# Shaping a minibinder against an Azonexus DUF4376 protein

The starting design is a 68-residue minibinder that lays its fourth strand alongside a strand of the target, a DUF4376 domain-containing protein from Azonexus sp.

Target: MMEVIDVKNCIWASPAQTLINCDVLFDGFGGYIPFSASPDDPEAHGVSIYNRALDGEFGPIGLYIAPQLTAPQLVDAVNARRDLLETQGFPHAGLWFQSDERSVARINSTALAAVSALMGGQNPAFPDWIAADNTPLQVNAAGVLALQASLTAHAGALHAHARILKAAINAATSIDELSMIDIEAGWP

Starting binder: MEKLLKELEKFLGAKVIEPPKISGEGVEITLRSPKGKRYIVFIHKENLENADPDNILNNHFALYPDRR

This is the structural model for those sequences.
Amino acid sequence: MMEVIDVKNCIWASPAQTLINCDVLFDGFGGYIPFSASPDDPEAHGVSIYNRALDGEFGPIGLYIAPQLTAPQLVDAVNARRDLLETQGFPHAGLWFQSDERSVARINSTALAAVSALMGGQNPAFPDWIAADNTPLQVNAAGVLALQASLTAHAGALHAHARILKAAINAATSIDELSMIDIEAGWP
Amino acid sequence: MEKLLKELEKFLGAKVIEPPKISGEGVEITLRSPKGKRYIVFIHKENLENADPDNILNNHFALYPDRR
């Protein structure tokens, strides 16, 4: 039987606020243990601790604190954010255009046709290129190449920023230095 | 996992007696104390992402009497 003597240091285990982490002293234990209280715990003591903590008996429940990532984990997160942002569109001519894999393939194949036309001394109109907000942009062959150049510049800026963040991560010599690196900041 | 099990055994003064049971909700670990009492430690999935392989005390868990 698990008799609860004391509970302290309650904090939410996640942003969803479905699990309370705390320090619990059970009768028969030599000290506090790092305990997780859930409303779905199969044991009466777990449900009781959760409900009593929720009612404020053990003081305030601290907000979730995300764990400090290691340098390799931060590098992986930077790469993931770069790759995500690369697919979330790019700016051109005051509009925002799609850069999912299909859109990029279409830009590149259309740019090839545009180059062929320009090499032949022609600058024909192409079908309108539709921005993410459905605004049509009129493009001729030179306009398609300008669109492709904007895609490439944005991707390049994303990759350059990722390199800056990874250099800072790899230069850090302590957890405190790592914690100061905001991998969400500064993206084009 | 092996580091986590070893640190848990040291912290609780008990021995892991079965392979850990892994599910989408977390990890269930069955231990036996020197006095023969069986305990189940359950680490919720929310806490598995927080695990520090060098410090088990940063891992929070639930404790159950062994029911089977």

Binder F61 pairs backbone to backbone with target P34 and S36. Nearby, binder L63 sits among hydrophobic side chains, while the binder's tail runs past target E43. All structures and binding effects here are computed, and only experiments could confirm them. Each trial alters the best design so far, called the template.

## Trial 1: H60F/Y64L

Problem: Binder H60 rests against target N21, C22, P34 and F35, and binder Y64 against target P42 and E43. What does H60F/Y64L do?

Solution: The pair is predicted to destabilize the complex severely, leaving no reliable pose. Both substitutions remove polar groups beside polar target residues, which may matter, but their effects cannot be separated.

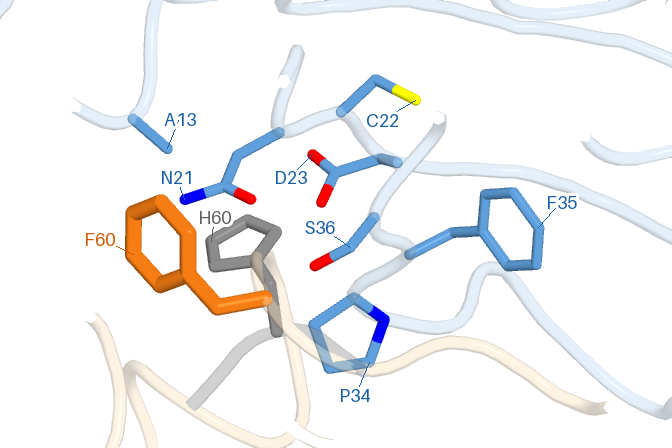
H60F overlaid on the template's pose near target N21, P34 and F35, with the old side chain gray, the new one orange and target residues blue. Here and below, any dashes link polar atoms that lie close in one sampled model; a bond that most other predictions lack is treated as absent in the text.

## Trial 2: H60N/F61W/L63R

Problem: Binder H60 and F61 flank target P34, while binder L63 contacts target M2, F26, F29 and I33. How does H60N/F61W/L63R fare?

Solution: It is predicted to be highly damaging, and the binder's placement becomes uncertain. Putting charged arginine in a hydrophobic patch is one plausible cause.

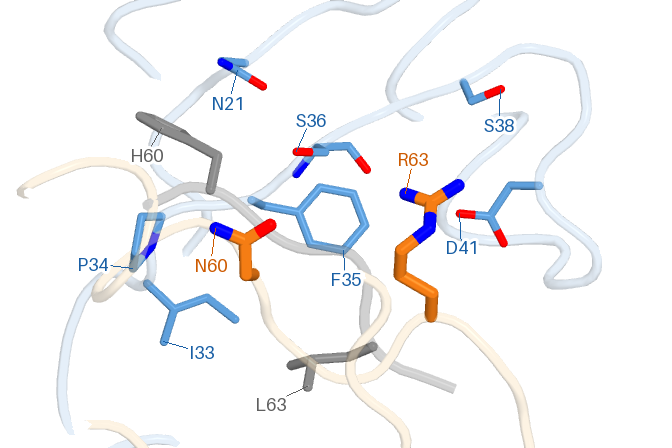
L63R and H60N overlaid on the template's pose near target N21, I33 and F35.

## Trial 3: N50I/F61L/Y64L

Problem: Binder N50 touches target P67, binder F61 covers target P34, and binder Y64 meets target P42 and E43. What follows from N50I/F61L/Y64L?

Solution: These substitutions are expected to hurt badly. No dependable pose emerges, so contacts cannot explain the loss, although two aromatic rings have left the interface.

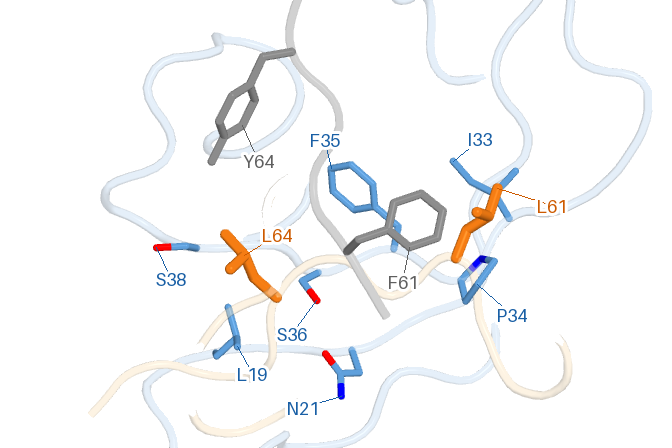
F61L and Y64L overlaid on the template's pose near target I33, P34 and S36.

## Trial 4: L63H/P65I

Problem: Binder L63 occupies the hydrophobic patch, and binder P65 leans on target E43. What is the effect of L63H/P65I?

Solution: The pair is predicted to destabilize the complex. Binder H63 touches target I33 and F35 but misses M2, F26 and F29, and binder I65 only grazes the target. Binder F61 also loses its backbone bond to target P34. Polar histidine probably suits the patch less well than leucine.

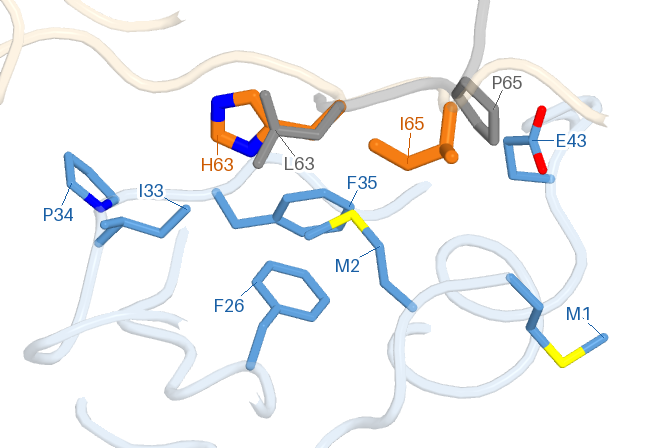
L63H and P65I near target M2, F26, I33 and E43.

## Trial 5: E49Q/F61Y/A62I

Problem: Binder E49 has no lasting contact, F61 pairs with the target strand, and A62 brushes target F35, S36 and D41. What about E49Q/F61Y/A62I?

Solution: The combination is predicted to be very damaging, with no trustworthy pose. Extra bulk at neighboring positions may crowd the paired strands.

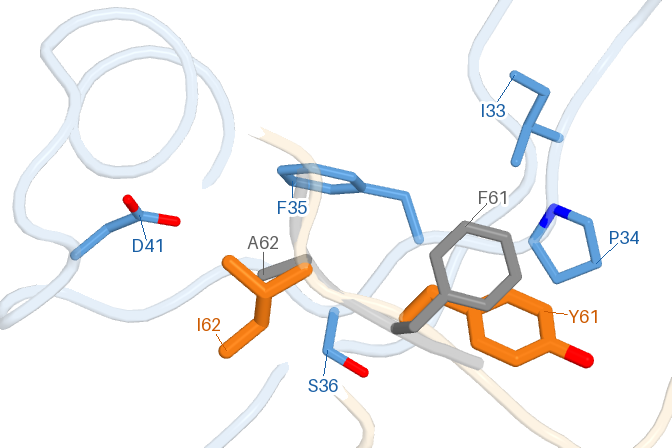
F61Y and A62I near target P34, F35, S36 and D41.

## Trial 6: N47G/L63V

Problem: Binder N47 hydrogen-bonds to target N21 and S36, and binder L63 reaches into the hydrophobic patch. How does N47G/L63V turn out?

Solution: It is predicted to destabilize the complex greatly, and no clear pose remains. Glycine has no side chain to make those bonds and valine is shorter than leucine, so two anchors may weaken together.

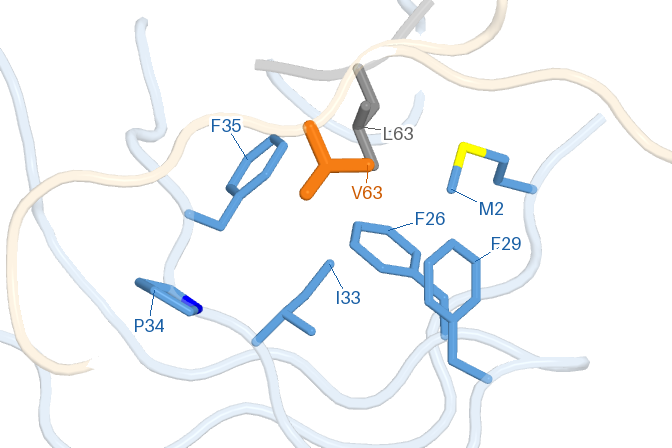
L63V near target M2, F26, F29 and I33.

## Trial 7: H60Y/Y64R

Problem: Binder H60 lies against target N21, C22, P34 and F35, and binder Y64 beside target P42 and E43. What does H60Y/Y64R bring?

Solution: The pair is predicted to be advantageous and becomes the template. Both new residues keep the old partners, and binder E46 gains hydrogen bonds to target S14 and T18, though binder F61 loses one to S36. Arginine's positive charge may suit this acidic stretch, but neither substitution is tested alone.

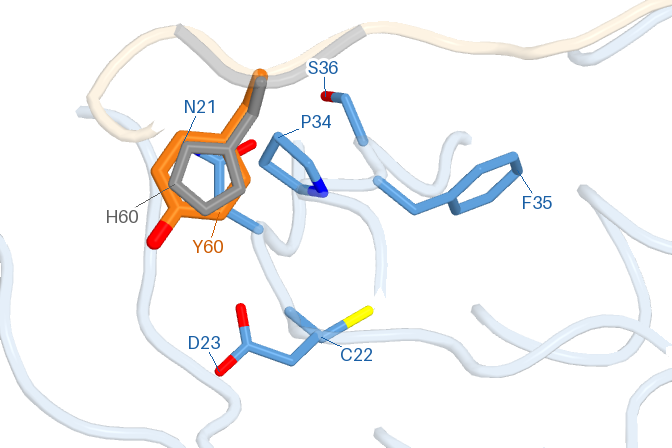
H60Y near target N21, C22, P34 and F35.

## Trial 8: F61I/A62K

Problem: Binder F61 sits over target P34, while binder A62 only skims target F35, S36 and D41. What comes of F61I/A62K?

Solution: This is expected to hurt substantially. Binder K62 does form a salt bridge with target D41 and hydrogen bonds to S36 and S38. However, binder I61 contacts target I33 in place of the P34 side chain, and binder L63 loses target F26. The new polar bonds may not repay the disturbed packing.

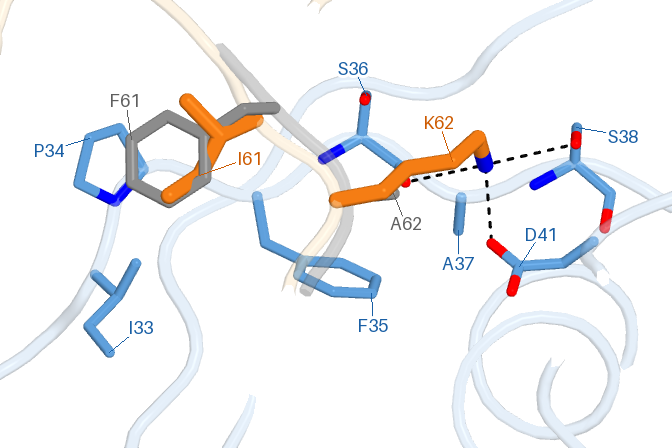
F61I and A62K near target I33, P34, S38 and D41.

## Trial 9: H44Y/L57Q

Problem: Binder H44 touches target L19, and binder L57 is just within reach of target P34. What happens with H44Y/L57Q?

Solution: The substitutions are predicted to stabilize the complex, and both are carried forward. Binder Y44 spans target L19, S36 and S38, while binder Q57 stays peripheral. Binder F61 regains its bond to target S36 as binder E46 loses its two. Tyrosine's wider coverage is a likely contributor, though it is not isolated.

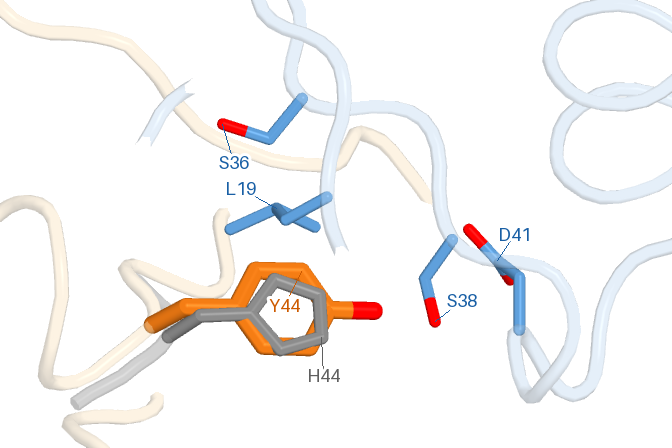
H44Y near target L19, S36 and S38.

## Trial 10: F11I/F61V

Problem: Binder F11 and F61 both press against target I33 and P34. How does F11I/F61V compare?

Solution: It is predicted to be damaging. Binder I11 keeps only target I33, and binder V61 preserves the strand pairing but loses its side-chain packing. The smaller residues seem to leave target P34 poorly covered.

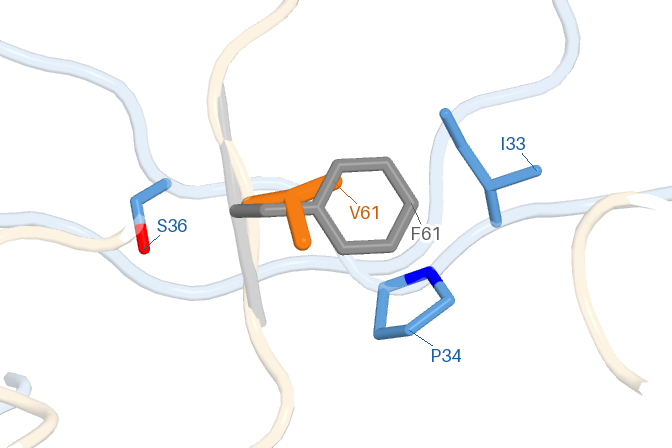
F61V near target I33, P34 and S36.

## Trial 11: Y60Q/L63I/P65Y

Problem: Binder Y60 adjoins target N21, C22, P34 and F35, binder L63 fills the hydrophobic patch, and binder P65 meets target E43. What does Y60Q/L63I/P65Y change?

Solution: The trio is predicted to destabilize the complex sharply and yields no convincing pose. Losing the ring at 60, reshaping 63 or enlarging 65 could each contribute.

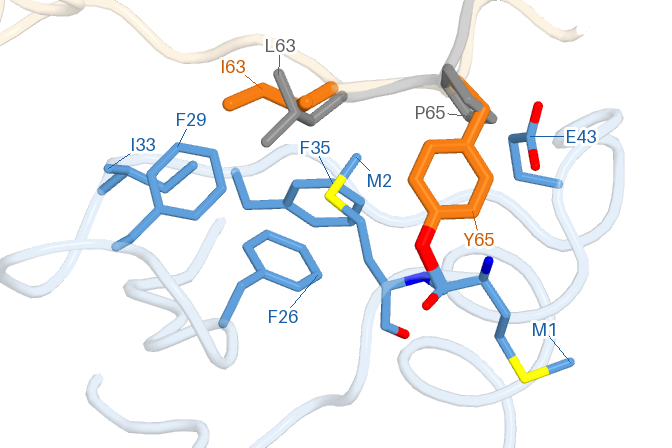
L63I and P65Y near target M2, F26, F29 and E43.

## Trial 12: A62G/R67M

Problem: Binder A62 lightly touches target F35, S36 and D41, and binder R67 forms a salt bridge with target E43. What results from A62G/R67M?

Solution: The pair is expected to hurt considerably. Binder G62 makes little contact, and binder M67 finds no stable partner. Methionine cannot replace the polar link to target E43, and glycine may loosen the strand.

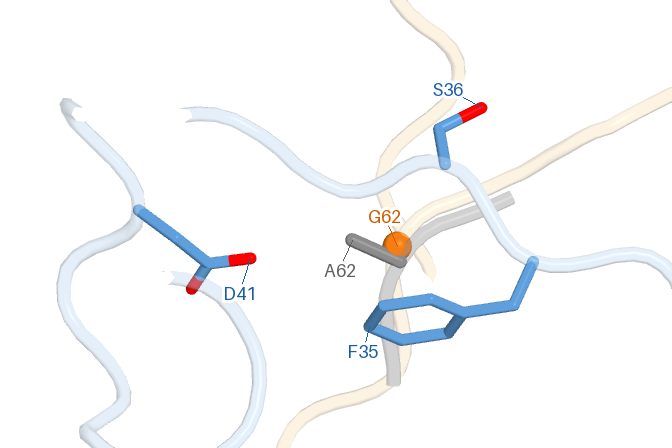
A62G near target F35, S36 and D41.

## Trial 13: N59R/A62K

Problem: Binder N59 grazes target P34, and binder A62 sits close to target F35, S36 and D41. How does N59R/A62K perform?

Solution: It is predicted to be strongly damaging. Binder R59 remains marginal. Binder K62 again bonds to target S36, S38 and D41, but binder R64 loses the salt bridge it makes with D41 in the current template. The lysine may be competing for an acid that already has a partner.

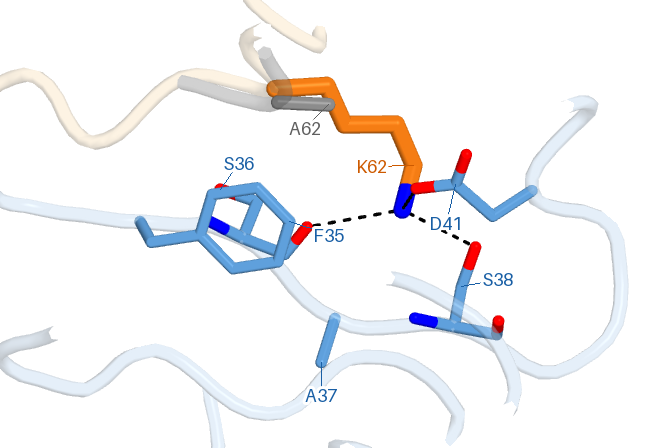
A62K near target S36, S38 and D41.

## Trial 14: N50W/A62T/R67Y

Problem: Binder N50 rests on target P67, binder A62 skims the target strand, and binder R67 pairs with target E43. What does N50W/A62T/R67Y do?

Solution: A large destabilization of the complex is predicted, with no settled pose. Tryptophan's bulk, the branching at 62 and the lost charge are all possible causes.

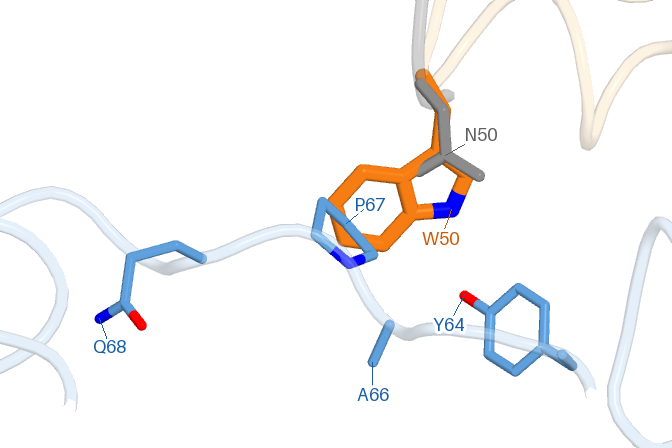
N50W overlaid on the template's pose near target A66, P67 and Q68.

## Trial 15: A14M/Y60H/R67H

Problem: Binder A14 has no regular contact, binder Y60 meets target N21, C22, P34 and F35, and binder R67 bridges to target E43. What follows from A14M/Y60H/R67H?

Solution: The set is expected to help and becomes the template. Binder M14 and Y39 now contact target F29, and binder P65 reaches target M2. The restored binder H60 keeps the same partners, while binder H67 hydrogen-bonds to target E43. Broader hydrophobic coverage may explain the gain, though the three substitutions share the credit.

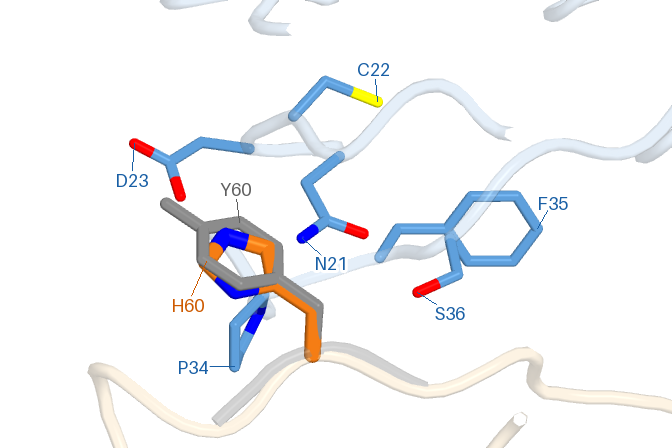
Y60H near target N21, C22, P34 and F35.

## Trial 16: F11W/L63V

Problem: Binder F11 now touches target P34, and binder L63 contacts target M2, F26, F29 and F35. What is the effect of F11W/L63V?

Solution: The pair is predicted to destabilize the complex. Binder W11 adds target I33, but binder V63 loses target F26 and F29, and binder R64 loses its salt bridge. Valine is probably too short to fill the patch.

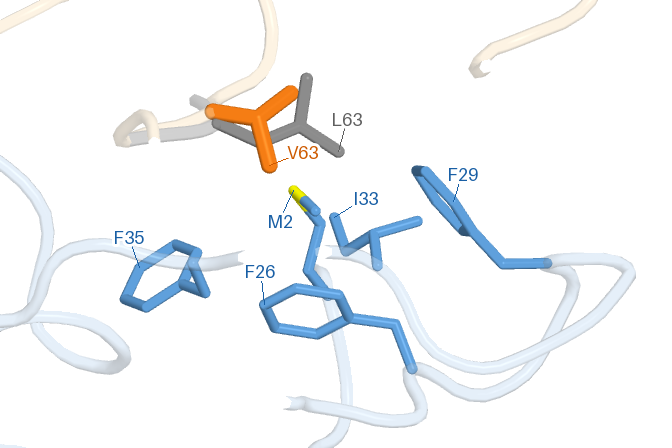
L63V near target M2, F26, F29 and F35.

## What this target wants

The best design comes from trial 15 and carries A14M/H44Y/L57Q/Y64R/R67H. It has a confidently modelled interface and is predicted to bind far better than the start.

Final binder: MEKLLKELEKFLGMKVIEPPKISGEGVEITLRSPKGKRYIVFIYKENLENADPDNIQNNHFALRPDHR

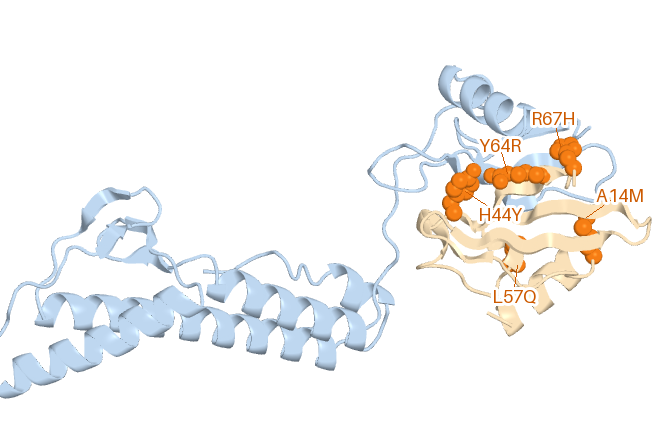
The final complex, with the target pale blue, the binder pale orange and side chains that differ from the start as orange spheres.

The predictions favor a binder strand paired with target P34 and S36, with phenylalanine at 61, alanine at 62 and leucine at 63. Every variant altering one of these fares worse, although always with other substitutions present. Around this core, they favor binder F11 over target P34, methionine at 14 against target F29, and tyrosine at 44 across target L19, S36 and S38.

Polar positions matter too. The favored designs keep binder N47 bonded to target N21 and S36 and have a ring with a polar group at 60, either histidine or tyrosine. Facing acidic target D41 and E43, they carry arginine at binder position 64 and a hydrogen-bond donor, histidine or arginine, at 67.

The predictions argue against shortening or polarizing binder position 63, replacing the phenylalanine at 61, and swapping alanine at 62 for glycine or larger residues, even a lysine that adds a salt bridge.